Biochemist: The target is a PadR family transcriptional regulator from Deinococcus.

Target sequence: MNPLKSGTLDLALLAALQDQPRYGLDILRHVNERSGGLFDLREGSLYPALHRLVKAGWIESDWQPSDRGGAPRKVYQLTDDGREALHAKRQEWQTLRGALDALLIRALLRRTPTRRSA

Starting minibinder: EEELRRRFRRGARFFARAFARTRREGREALRGSPEERKRWREEREILRESWRSMQYDYRIAIEEALEAAQ

Computed backbone of the complex, before any changes:
């Protein structure tokens, strides 16, 4: 079971593109390195997720010719809508984190709600 | 559709030539520095990723064309 399916992965991919366009392998590498391997992103998961973001209009892809005579490379970058989506998802994440912190702190302070206290 | 298949074949021929060129350049890199070999492996991996991206685009386009025909 992967708890980091669509929403959190989308945020990570958009964040990987916030400062520069990137190739798919660079996105994959960036996300895995910055997350300490938590996403364990692989090519089989990468392309469907990028396609979803393209369909949403949040990123765009372009085939760029190679100056060195090599194969064209597909570059991804944020659209204006993607930058707005990144901002909104970042705020949603911060709200979720705050809510979970409050719940976890409360659960930790109560410690054992059970038998020995009753 | 036949148009999608024709575009895919054209792209596949392009990548076949690119892979052949990359193999030739790799043979030369074997005589080069460790940095040249590492750079060459990186570029080959990027080329493979570009090819897989094109294959994925083609698969999606075919699936969408078939759905539209239904």
């Amino acid at each position: 079971m992967n708890p980091l399916k669509s929403g959190t992965l989308d945020l990570a991919l958009l964040a990987a593109l916030q400062d520069q366009p990137r190739y798919g392998l660079d996105i994959l590498r960036h996300v895995n390195e910055r997350s300490g391997g938590l996403f364990d992103l692989r090519e089989g998961s990468l392309y469907p997720a990028l396609h979803r973001l393209v369909k949403a209009g949040w990123i765009e892809s372009d085939w760029q010719p190679s100056d060195r005579g090599g194969a064209p490379r597909k570059v991804y970058q944020l659209t204006d809508d993607g930058r707005e989506a990144l901002h909104a998802k970042r705020q949603e994440w911060q709200t979720l984190r705050g809510a979970l912190d409050a719940l976890l702190i409360r659960a930790l302070l109560r410690r054992t709600p059970t038998r020995r206290s009753a | 559709e036949e148009e999608l298949r024709r575009r895919f074949r054209r792209g596949a021929r392009f990548f076949a030539r690119a892979f052949a060129r990359t193999r030739r350049e790799g043979r030369e890199a074997l005589r080069g520095s460790p940095e040249e070999r590492k750079r060459w492996r990186e570029e080959r991996e990027i080329l493979r990723e570009s090819w897989r991206s094109m294959q994925y685009d083609y698969r999606i386009a075919i699936e969408e064309a078939l759905e539209a025909a239904q």

Structural biologist: All structures and binding effects here are predictions from modelled interfaces, not measurements.

Biochemist: The first trial is E42D. What does shortening this binder side chain do?

Structural biologist: E42, in helix 2, has no consistent target contact. The mutation is predicted to be neutral, and aspartate finds no steady partner either. The parent sequence, which changes only when a variant ranks higher, stays.

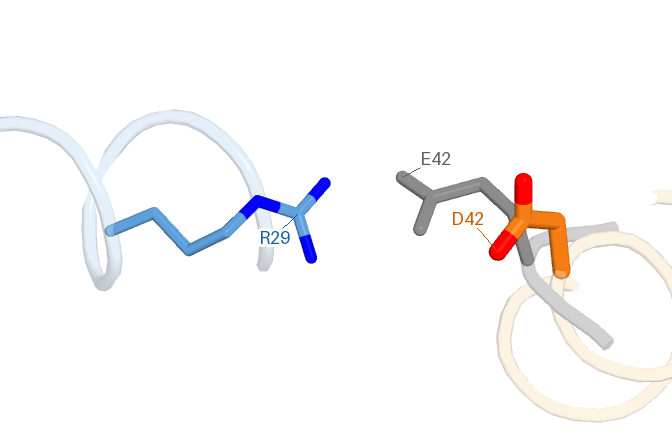
Binder mutation E42D near target R29, with the old side chain gray, the new one orange and the target residue blue. In every panel, a dashed line is a polar contact in that particular model; the text follows the consensus of the predictions, so the two can differ.

Biochemist: What about F15G, in helix 1?

Structural biologist: F15 rests against target A71. The variant ranks about the same. Glycine loses that contact and the binder sits differently, so this ring seems dispensable here, though it may influence placement.

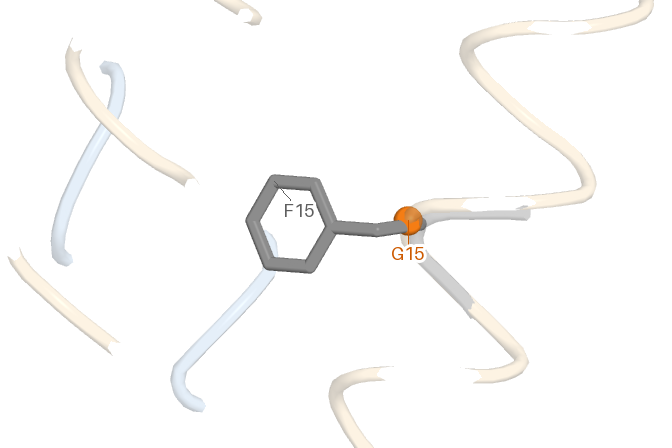
F15G, with the old binder superimposed on the new pose.

Biochemist: And D57E, in helix 2?

Structural biologist: D57 forms a salt bridge with target K74. The modelled interaction gets weaker, and the binder cannot be placed reliably. Glutamate keeps the charge, so its extra length may be the problem.

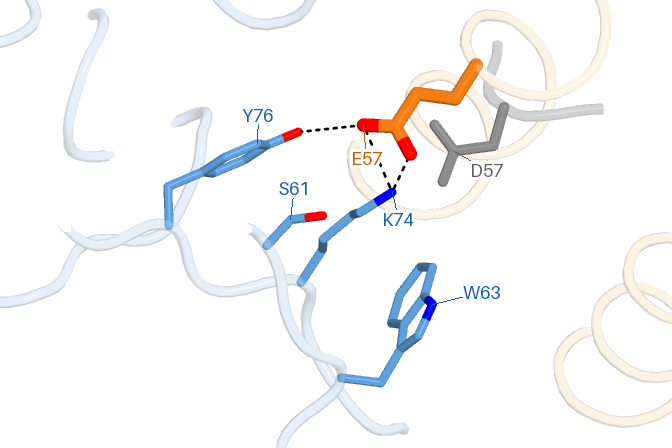
D57E beside target S61, W63, K74 and Y76.

Biochemist: D57Y swaps that partner of target K74 for an aromatic ring. What follows?

Structural biologist: It is predicted to destabilize the complex. No dependable binding arrangement emerges, so lost charge and added bulk are only possible causes.

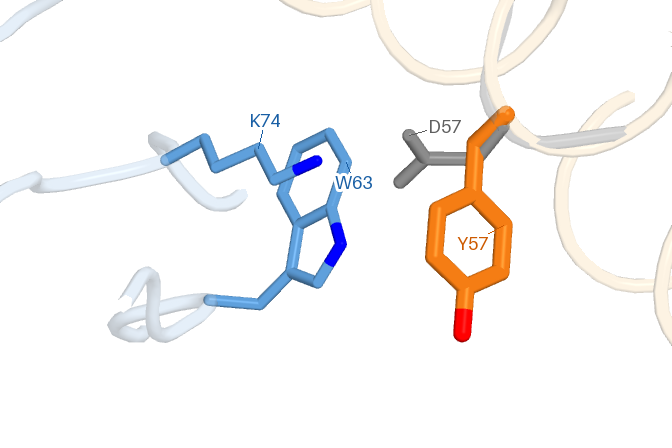
D57Y overlaid on the parent pose, with target W63 and K74.

Biochemist: Suppose E42F, at the position without a steady partner, accompanies D57N at the salt bridge?

Structural biologist: The pair ranks lower, with uncertain docking. Asparagine is close to aspartate in size but uncharged, suggesting that charge matters, although E42F could also contribute.

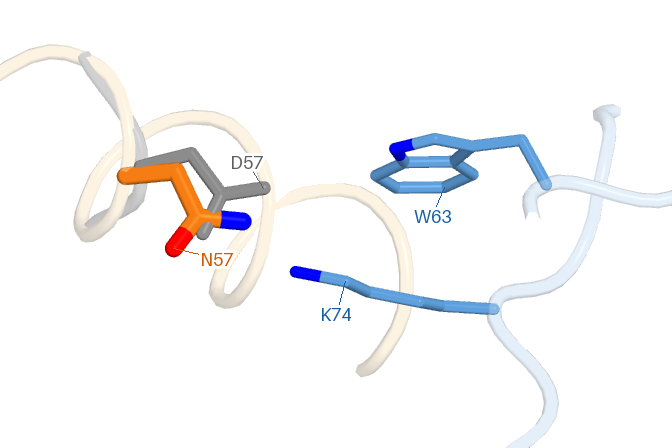
D57N overlaid on the parent pose, with target W63 and K74.

Biochemist: And D57A, trimming the bridging side chain to a methyl?

Structural biologist: That is expected to reduce affinity. The binder's placement is again unresolved, plausibly because alanine cannot pair with target K74. The parent sequence keeps D57.

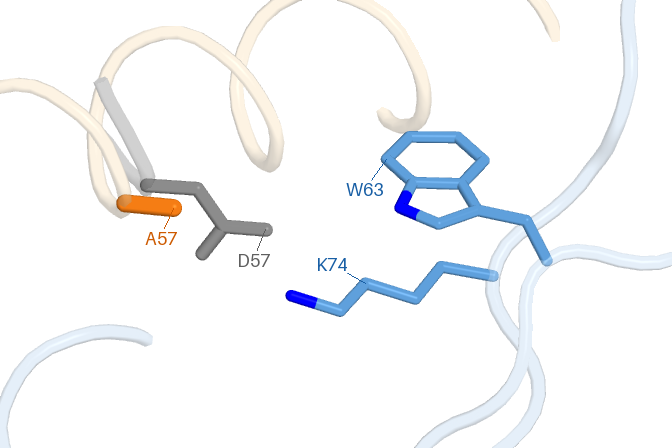
D57A overlaid on the parent pose, with target W63 and K74.

Biochemist: How does S53E fare, one helical turn away?

Structural biologist: S53 lies against target W63. The modelled interaction gets stronger, and S53E enters the parent sequence. Glutamate contacts target Y47, W63 and K74 and hydrogen-bonds to Y76. Its length probably lets it fill this space while reaching the tyrosine hydroxyl.

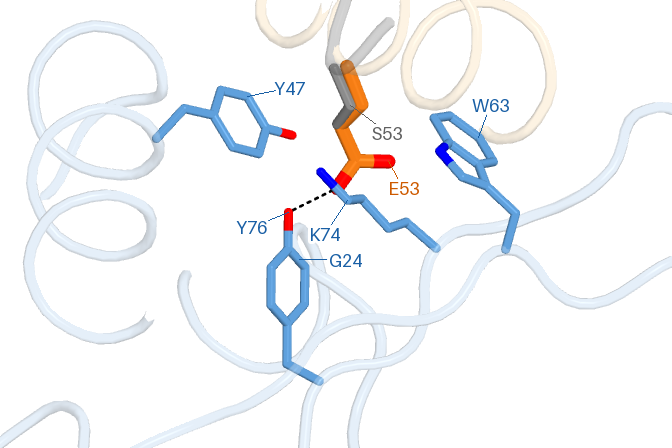
S53E among target Y47, W63, K74 and Y76.

Biochemist: What does S50T do, in the same helix?

Structural biologist: S50 hydrogen-bonds to the backbone of target P72. The mutation is predicted to be deleterious. Threonine touches target W63 instead, and binder E49 loses its hydrogen bond to target G24 and its salt bridge with R73. The added methyl may disturb a close fit.

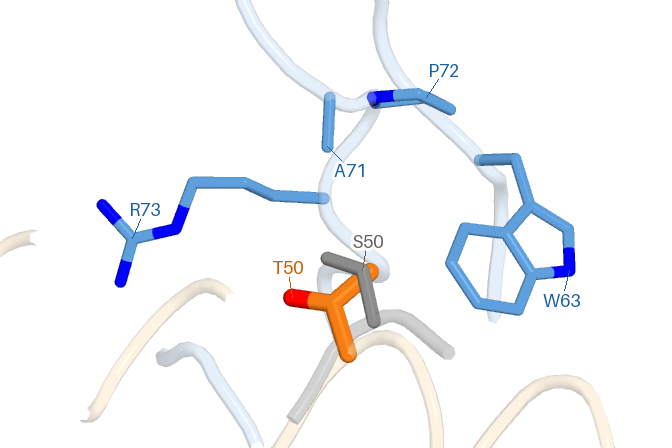
S50T with target W63, A71, P72 and R73.

Biochemist: What about D57W?

Structural biologist: In the current parent sequence, D57 hydrogen-bonds to target W63 as well as pairing with K74. Tryptophan ranks lower. It contacts target L50, H51, K74 and Y76, hydrogen-bonding to the last, but the salt bridge disappears. Among other shifts, binder E49 loses its hydrogen bonds to the target backbone. Broader packing apparently cannot replace these polar interactions.

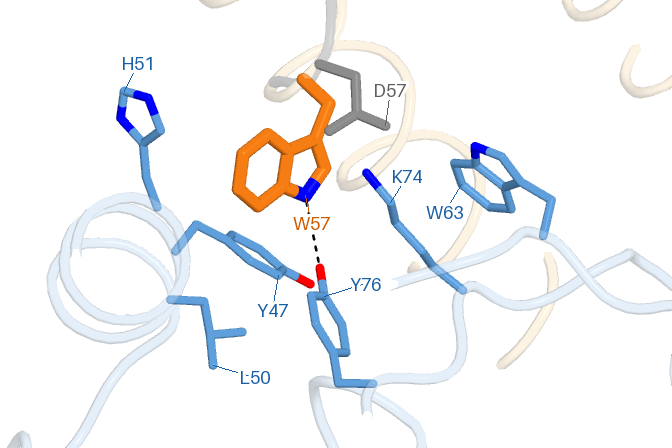
D57W among target L50, H51, W63, K74 and Y76.

Biochemist: And E49F, in helix 2?

Structural biologist: E49 lies against target G24 and L25, hydrogen-bonds to their backbone and forms a salt bridge with R73. The mutation is predicted to stabilize the complex greatly, and is carried forward. Phenylalanine nestles among target G24, L25, E43, L46 and Y47, so burying nonpolar surface probably outweighs the lost polar bonds. Binder E42 also gains a salt bridge with target R29, while binder R52 shifts its packing from target E43 to Y47.

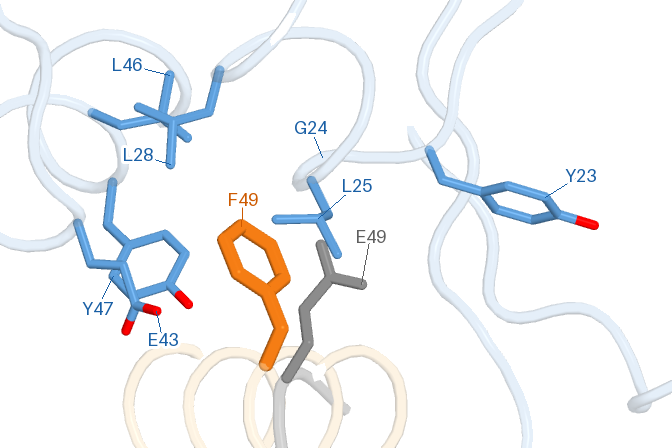
E49F among target G24, L25, E43, L46 and Y47.

Biochemist: What happens with E1L and A18L together?

Structural biologist: Neither E1, in the terminal loop, nor A18, in helix 1, consistently touches the target. The pair is expected to enhance affinity, and both join the parent sequence. L1 still has no steady contact, while L18 meets the target loop at G70 and A71. Binder R21 gains a hydrogen bond to target G69's backbone, binder L47 reaches target A71, and binder F15 moves from A71 to target P72. Better coverage of that loop is the likely reason, but neither mutation is assessed alone.

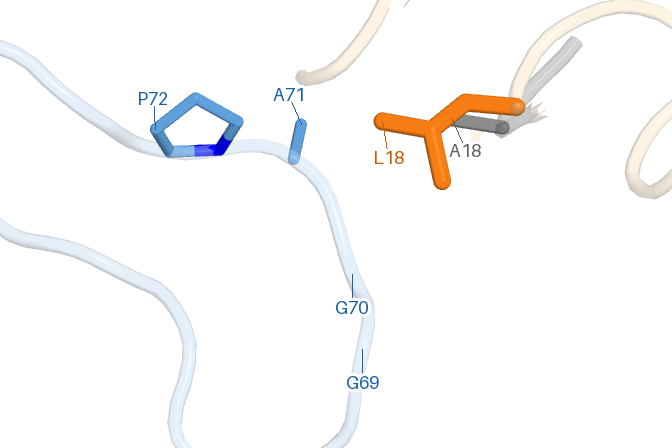
A18L beside target G69, G70, A71 and P72.

Biochemist: How does E53M compare?

Structural biologist: E53 contacts target Y47, W63 and K74 and hydrogen-bonds to Y76. With methionine, the modelled interaction gets weaker. It touches the same residues without that hydrogen bond, suggesting the polar tip matters. Binder L18 and Y56 also lose contact with target A71 and H51, respectively.

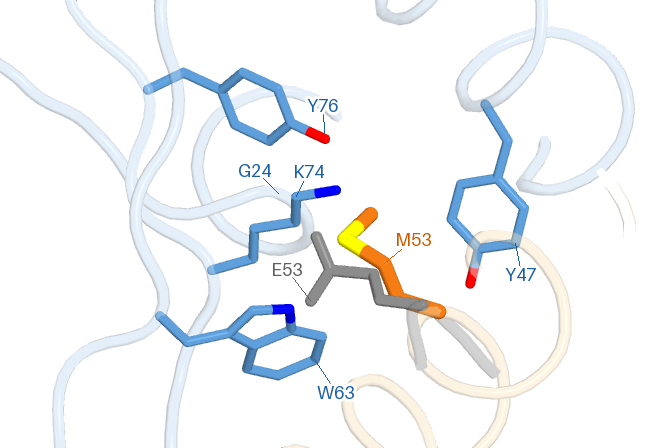
E53M among target Y47, W63, K74 and Y76.

Biochemist: And next door, M54F?

Structural biologist: M54 leans on target W63. The mutation is predicted to be neutral, so methionine stays. Phenylalanine keeps that contact, although binder Y56 loses target H51. Either hydrophobic side chain seems adequate.

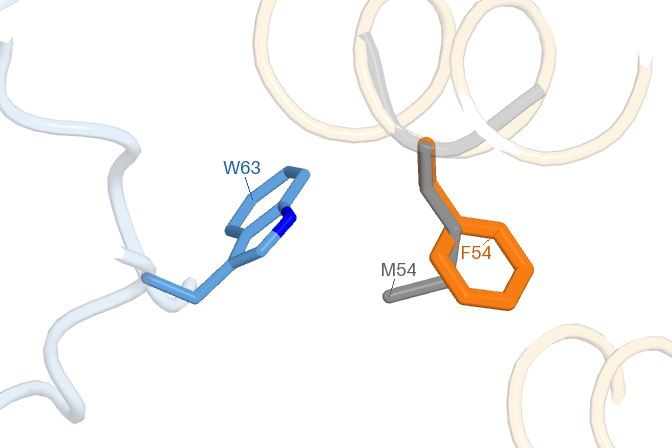
M54F beside target W63.

Biochemist: What about combining L47F and I60H in helix 2?

Structural biologist: Binder L47 touches target A71, and binder I60 touches target H51. This variant ranks far lower. Both replacements keep those partners, and binder F49 gains a backbone hydrogen bond to target Y47. The contacts don't explain the drop, and neither mutation can be singled out.

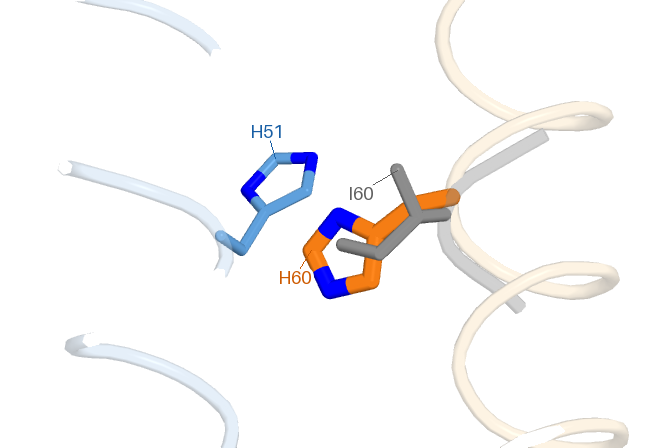
I60H beside target H51.

Biochemist: What does I46D do?

Structural biologist: I46, in helix 2, rests against target R73. The mutation is expected to reduce affinity sharply. Aspartate forms a salt bridge with R73, but the one between binder E42 and target R29 disappears. The new charge pair probably cannot repay that loss, the missing nonpolar packing and the cost of shedding water.

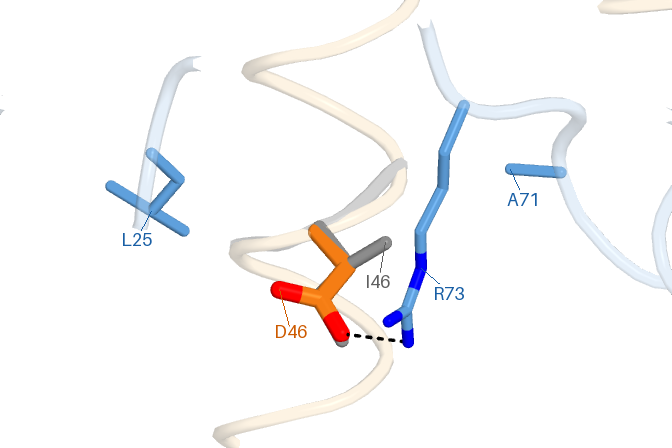
I46D with target L25, A71 and R73.

Biochemist: And L18R with F49D?

Structural biologist: L18 covers target G70 and A71, while F49 sits among target G24, L25, E43, L46 and Y47. Together the mutations are predicted to be strongly deleterious. R18 hydrogen-bonds to target G69's backbone and D49 to target Y47, but D49 also lies near the negative charge of target E43. Binder E42 loses its salt bridge, and binder R52 its contact with target Y47. Lost packing and repulsion are plausible causes, though each mutation's share is unknown.

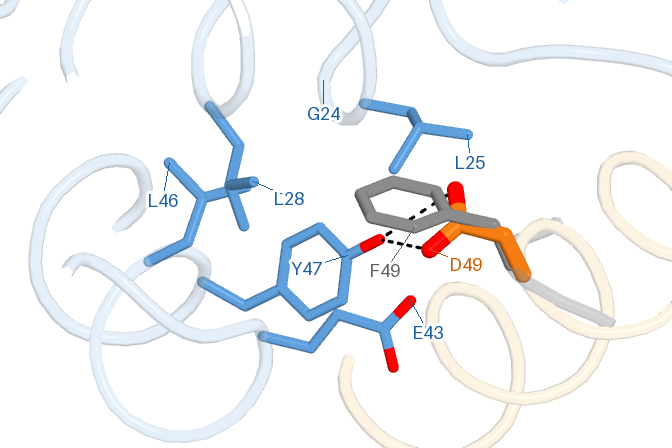
F49D among target G24, L25, E43, L46 and Y47.

Biochemist: Which design ranks highest overall?

Structural biologist: The one carrying E1L, A18L, E49F and S53E. It ranks far higher than the start, with a confidently predicted interface.

Final sequence: LEELRRRFRRGARFFARLFARTRREGREALRGSPEERKRWREEREILRFSWREMQYDYRIAIEEALEAAQ

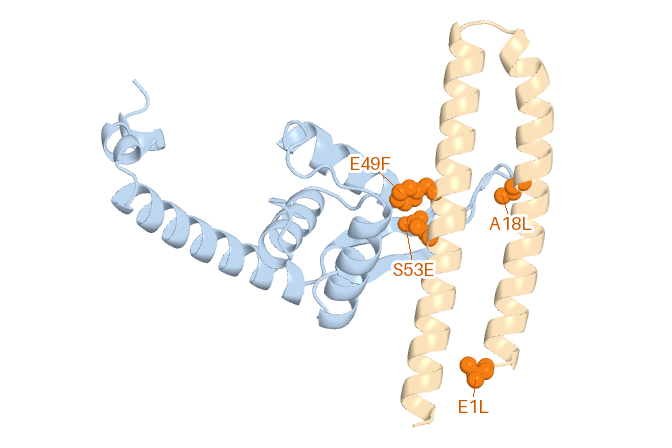
The final complex, with the target pale blue, the binder pale orange and side chains that differ from the start as orange spheres.

Biochemist: So what does this target want from a binder?

Structural biologist: The predictions favor an interface carried by binder helix 2. It has phenylalanine at 49 against target L25, L46 and Y47, glutamate at 53 reaching target Y76, and aspartate at 57 pairing with target K74. They also favor nonpolar isoleucine at 46 against target R73 and a small serine at 50 for target P72's backbone, while 54 accepts methionine or phenylalanine. Leucine at binder positions 18 and 47, against the target loop, and isoleucine at 60, against target H51, are supported only by paired mutations.

The predictions argue against aspartate at binder positions 46 and, less certainly, 49, as well as threonine at 50, methionine at 53 and L47F combined with I60H. They also disfavor replacing D57, even with glutamate.